A single glutamate is the only charged residue in this binding site on bacterial NADH-quinone oxidoreductase. Around it lie leucine-rich helix and loop surfaces, a tryptophan and a few polar strand residues.

The target sequence is: MTKELTGNEIKSAINDKFNDLVISIEDDHLVIKNDKEKLLDFFNSLKKENKFNLLSSVTSVDYMSKFVVVYHLTSIDKNESLIIKIPCGESRKEPSIVSVTSVWRGAELQEREIYDLMGIYFHDHPNMKRLLLWENFDGHPLRKDFVN

The starting design, a helical minibinder of 74 residues, is: MSEEERAAQAALEIYVRVLRMMRANEVTDAGVRAVLKGKDPDVIRRFIDQLAAVRGEDNENVRMVRRVFEELQQ

This is the structural model for those sequences.
Amino acid sequence: MTKELTGNEIKSAINDKFNDLVISIEDDHLVIKNDKEKLLDFFNSLKKENKFNLLSSVTSVDYMSKFVVVYHLTSIDKNESLIIKIPCGESRKEPSIVSVTSVWRGAELQEREIYDLMGIYFHDHPNMKRLLLWENFDGHPLRKDFVN
Amino acid sequence: MSEEERAAQAALEIYVRVLRMMRANEVTDAGVRAVLKGKDPDVIRRFIDQLAAVRGEDNENVRMVRRVFEELQQ
């Protein structure tokens, strides 16, 4: 059974140079700033230094006041898993975050799913376009304020 | 609305319902069966192919959805 790390365990495990990214330490996850310049380095450090080689999922939540992108990562070697949450979008119009496809290829279609259904844009994604819906479809069906 | 757009929207309706079950960690045989029952098999296949493309063929939920679909066709 995979051990799910607490927020405190995640915080203790990350490289100290990323301490300024931490917004909050929660019982079952760590909340990280959407820092355009540091975020990819942080994820690369989790993969390479902390051995989180598997992206189990990336999802999103619409809280109306903000969107949050949720990353579930697994270290197969350590038999550990962790959750990182990153608030994004100070505006409902153009929320965005950097793509992690350069770190985990498995993110590619999951990020497009989020873009299609939730409207969060992933910068530097190799093919950022709708996945399930056609390109001129109006809106993002999983948003809380979506009107069909 | 074109036939393709109509098919895409029908498959999307299934996708969103299953995705909500996945987010809640409440994917069950009964829940999946209720979502798929009575739907056009071609729409269901489209949905399953989409889910498998995003999550991978080895994903637990993809395998359950395929199994339920096979049972409904018998």

Every structure here is a model, and every verdict on binding comes from computation, not measurement.

At the start, the binder's helix 1 runs from target W134 to target S60, while helix 3 meets target L109, Q110 and L132. Both helices reach the glutamate, E113. Each candidate is built on and compared with the reference, the best design so far.

## Candidate 1

If the binder is given R to K at position 23 and V to T at position 54, it will likely bind the target worse. K23, in helix 1, keeps the hydrogen bond to the target's S60 backbone. In helix 3, V54 sits against target L109 and Q110, whereas T54 only grazes them. The more polar threonine may be the cost, though that swap is not tested alone.

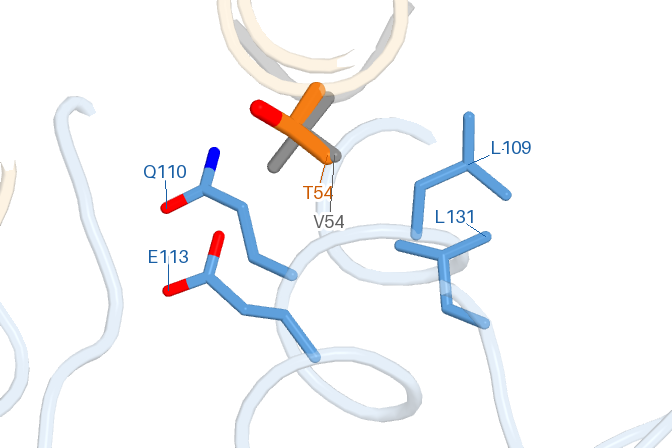
V to T at position 54 near target L109, Q110, E113 and L131, with the old side chain gray, the new one orange and target residues blue. In every panel, a dashed line is a polar contact in that particular model; the text goes by what most predictions agree on, which may be fewer bonds.

## Candidate 2

The predicted effect of V to T at position 27 and E to A at position 57 is to strengthen binding. Both are loop positions without lasting target contact before or after, so the contacts offer no explanation. This candidate becomes the reference.

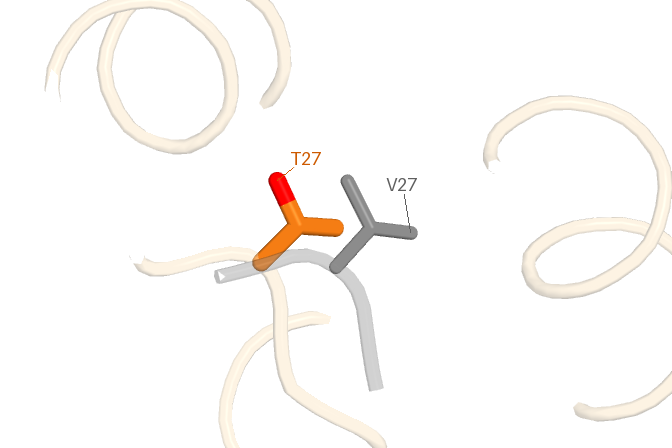
V to T at position 27, with no target residue close enough to draw.

## Candidate 3

Between the reference and a variant with R to K at position 23 and Q to E at position 50, the better predicted binder is the variant. In this reference R23 only brushes target S60, M118 and L142, while K23 hydrogen-bonds to the S60 backbone. E50, in helix 3, lies against target L132 as the glutamine does, and binder L19 gains contact with target L142. Neither swap can be credited alone, and both are carried forward.

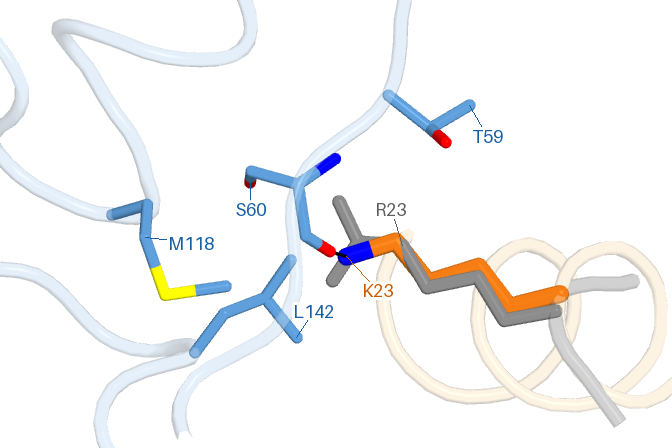
R to K at position 23 near target T59, S60, M118 and L142.

## Candidate 4

With E to V at position 5 and A to L at position 8, the design is predicted to bind far more loosely than the reference. E5 and A8, early in helix 1, both rest on target W134, and the variant has no reliable placement on the target. Leucine may be too bulky where alanine lets the helix approach the ring, but either swap could be responsible.

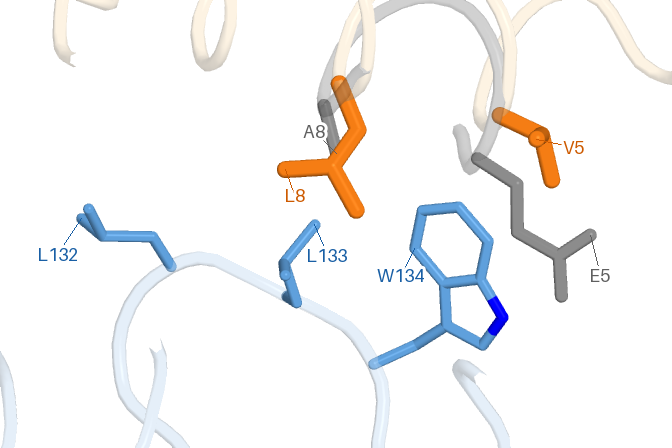
E to V at position 5 and A to L at position 8, laid onto the earlier design's pose beside target L132, L133 and W134.

## Candidate 5

Given Y to F at position 15 and E to R at position 50, the binder will likely bind much worse. Y15, in helix 1, hydrogen-bonds to target E113 and nestles against E113, L117 and L132. Phenylalanine keeps the ring but lacks the hydroxyl for that bond, while arginine reverses the charge beside target L132. The variant's position is too uncertain to separate the effects.

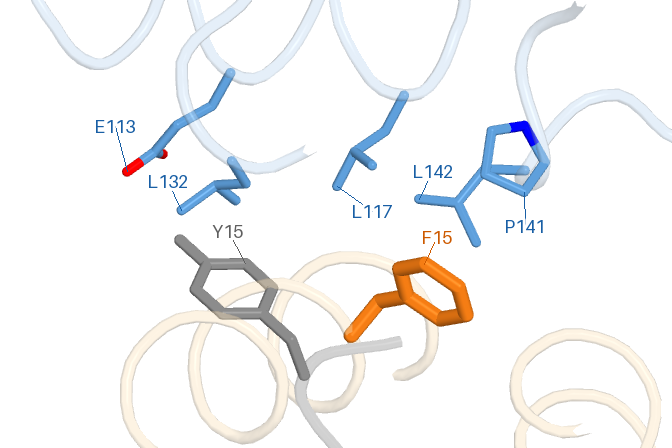
Y to F at position 15 near target E113, L117, L132, P141 and L142.

## Candidate 6

What E to R at position 50 does on its own is greatly weaken predicted binding. R50 still touches target L132, so the contacts do not explain the drop, though its positive charge or greater length may be unwelcome. This swap could account for candidate 5's result, leaving the value of the tyrosine hydroxyl unsettled.

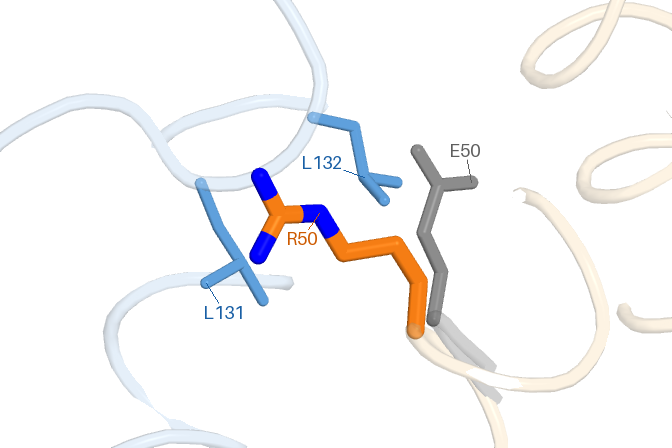
E to R at position 50 near target L131 and L132.

## Candidate 7

Of the reference and a variant with R to L at position 20 and R to H at position 55, the reference is expected to bind far better. R20, in helix 1, leans on target L142, and R55, in helix 3, forms a salt bridge with target E113. The variant finds no dependable pose. Histidine, shorter and mostly neutral, probably cannot keep the bridge, although the leucine may also contribute.

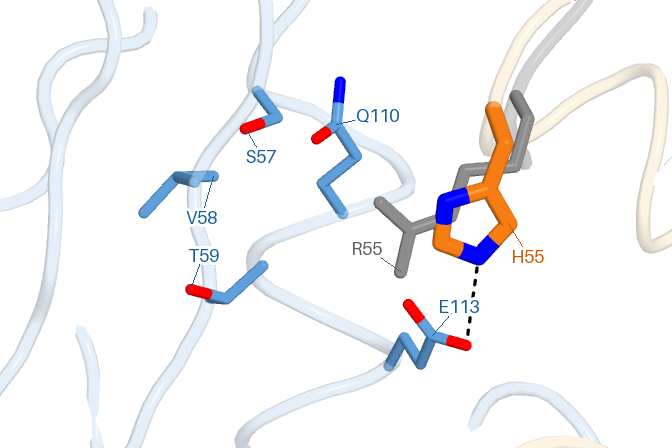
R to H at position 55 near target S57, V58, T59, Q110 and E113.

## Candidate 8

Here the swaps are E to D at position 5 and R to Q at position 20, and the result is a much looser predicted binder. How it sits on the target is unclear. Both side chains become shorter, which may cost their respective contacts with target W134 and L142, and position 20 also loses its charge.

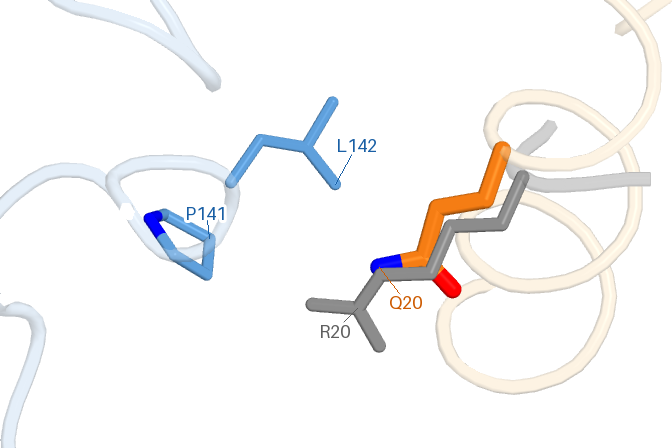
R to Q at position 20 near target P141 and L142.

## Candidate 9

If the binder takes Y to N at position 15, it will likely bind far worse. No trustworthy pose emerges. Asparagine can form hydrogen bonds, but it is probably too short to reach target E113 and has no ring to fill the space by target L117 and L132.

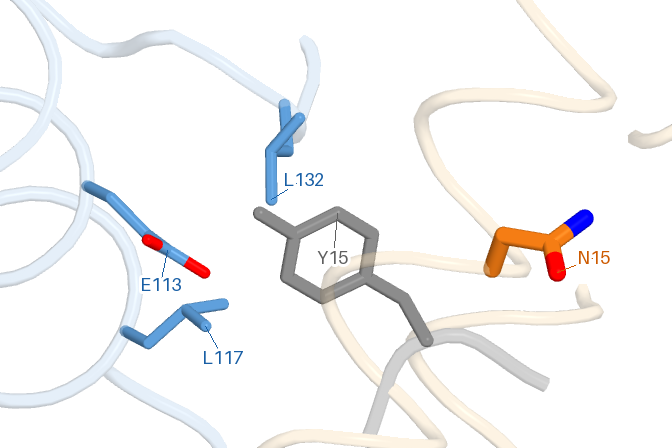
Y to N at position 15 near target E113, L117 and L132.

## Candidate 10

The modelled effect of E to L at position 5 and V to I at position 16 is to weaken binding sharply. In the reference, E5 touches target W134 and V16, in helix 1, touches target L142. The variant cannot be placed with confidence. Isoleucine may crowd a snug fit, or the loss of the glutamate may be to blame.

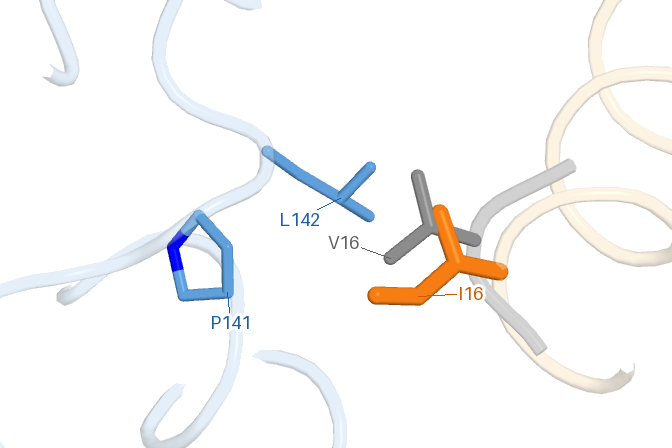
V to I at position 16 near target P141 and L142.

## Candidate 11

Comparing the reference with a variant carrying E to F at position 5 and R to I at position 55, the prediction strongly favors the reference. The variant has no settled pose. Isoleucine cannot form the salt bridge to target E113, a plausible cause, but the bulky ring introduced beside target W134 may also matter.

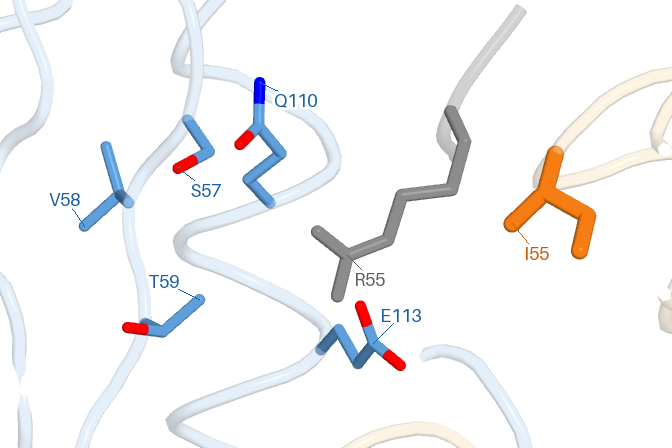
R to I at position 55 near target S57, V58, T59, Q110 and E113.

## Candidate 12

With L to A at position 12, the design is a tighter predicted binder than the reference. L12, in helix 1, touches target L133 and P141, and A12 keeps only L133. However, binder Q9 gains contact with target F137, and binder V16 with target L117. The smaller side chain probably lets the helix settle more closely, and this candidate becomes the reference.

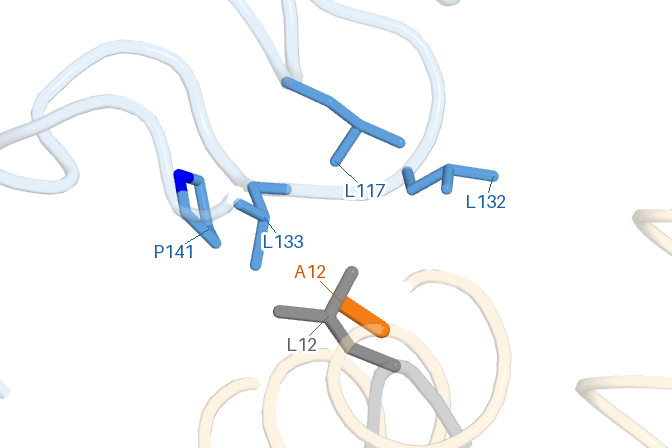
L to A at position 12 near target L117, L132, L133 and P141.

## Candidate 13

Given K to R at position 23 and E to P at position 60, the binder will likely bind about as well as before. R23 retains the hydrogen bond to the target's S60 backbone, and binder position 60, in helix 4, has no persistent target contact with either residue. Binder V16 loses its contact with target L142 at no evident cost. The reference stays.

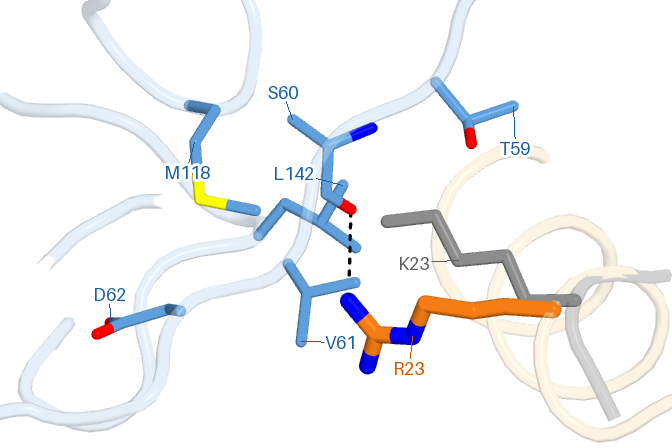
K to R at position 23 near target T59, S60, V61, D62, M118 and L142.

## Candidate 14

What K to R at position 23 does alone is leave predicted binding essentially as is. R23 bonds to the same S60 backbone and also touches target V61, while binder Q9 adds a hydrogen bond to target N148. Either long, basic donor seems to serve here, and K23 is retained.

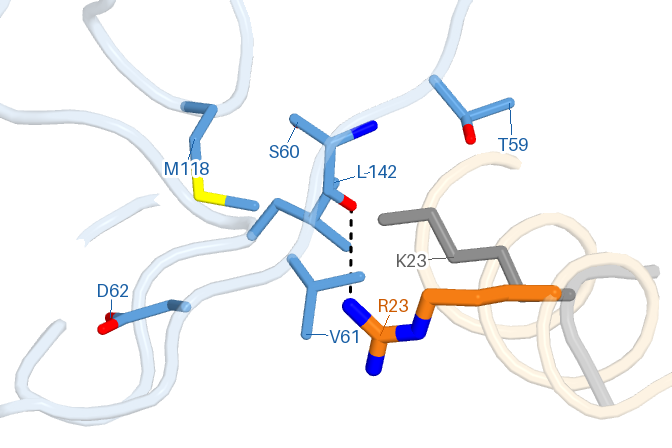
K to R at position 23 beside target T59, S60, V61, D62, M118 and L142.

## Candidate 15

Between the reference and a variant with L to F at position 51 and M to I at position 64, neither is the clearly better predicted binder. These positions, in helices 3 and 4, stay hydrophobic and make no sustained target contact. Binder R55 picks up contact with target Q110 without apparent benefit, and the swaps are dropped.

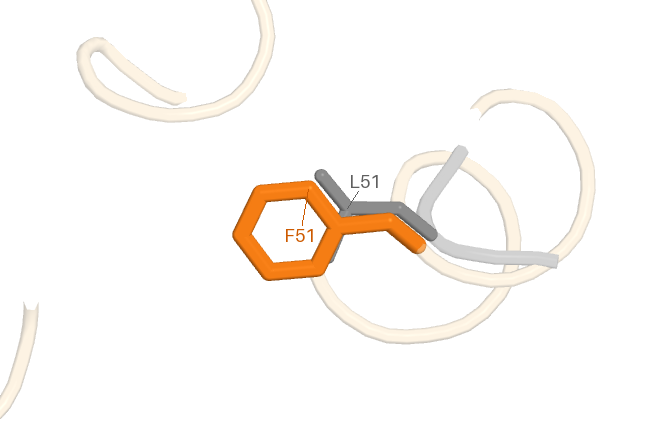
L to F at position 51, with no target residue within drawing range.

## Candidate 16

With A to K at position 24, the design is expected to bind about as tightly as the reference. Neither side chain at this helix 1 position steadily engages the target, which fits the unchanged result.

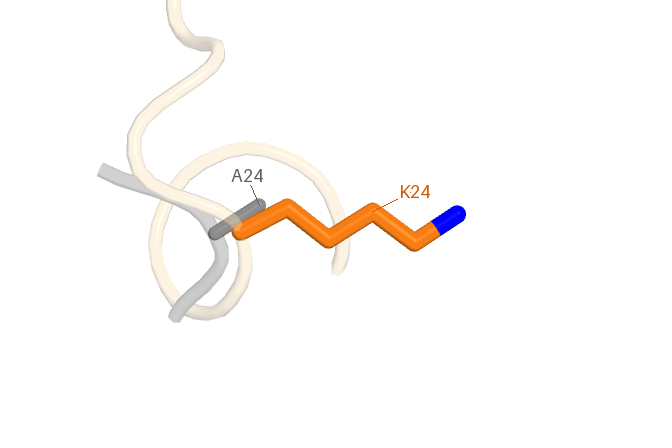
A to K at position 24, with no target residue near enough to show.

## The final design

Candidate 12 is the best overall, with a confidently modelled interface and far better predicted binding than the start. It carries L to A at position 12, R to K at 23, V to T at 27, Q to E at 50 and E to A at 57.

Its sequence is: MSEEERAAQAAAEIYVRVLRMMKANETTDAGVRAVLKGKDPDVIRRFIDELAAVRGADNENVRMVRRVFEELQQ

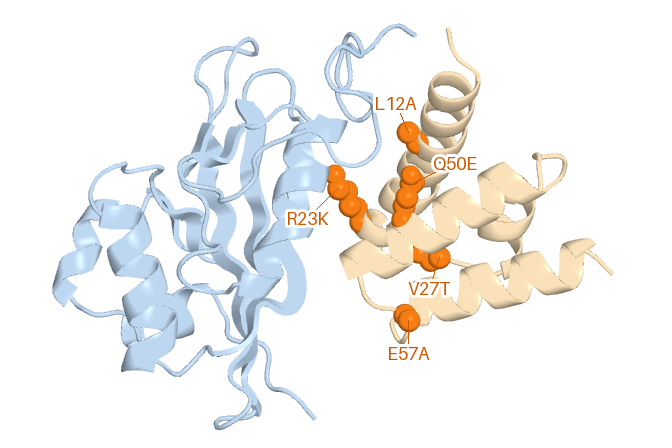
The final complex, with the target pale blue, the binder pale orange and side chains that differ from the start as orange spheres.

## What the target wants

The predictions favor a binder that meets target E113 from two helices, with tyrosine at position 15 supplying a hydrogen bond and a broad ring, and arginine at 55 supplying a salt bridge. Lysine or arginine at 23 suits the target's S60 backbone.

Along helix 1, alanine is preferred to leucine at 12, against target L133. The best design also has E5, A8 and Q9 on target W134, V16 on L117 and L142, L19 on E113, and R20 on L142. In helix 3, it places E50 on target L132 and V54 on L109 and Q110.

The clearest things to avoid are asparagine at 15 and arginine at 50. Every candidate altering 5, 8, 16, 20, 54 or 55 also loses predicted binding, so these are safest kept, although each is changed only alongside another swap.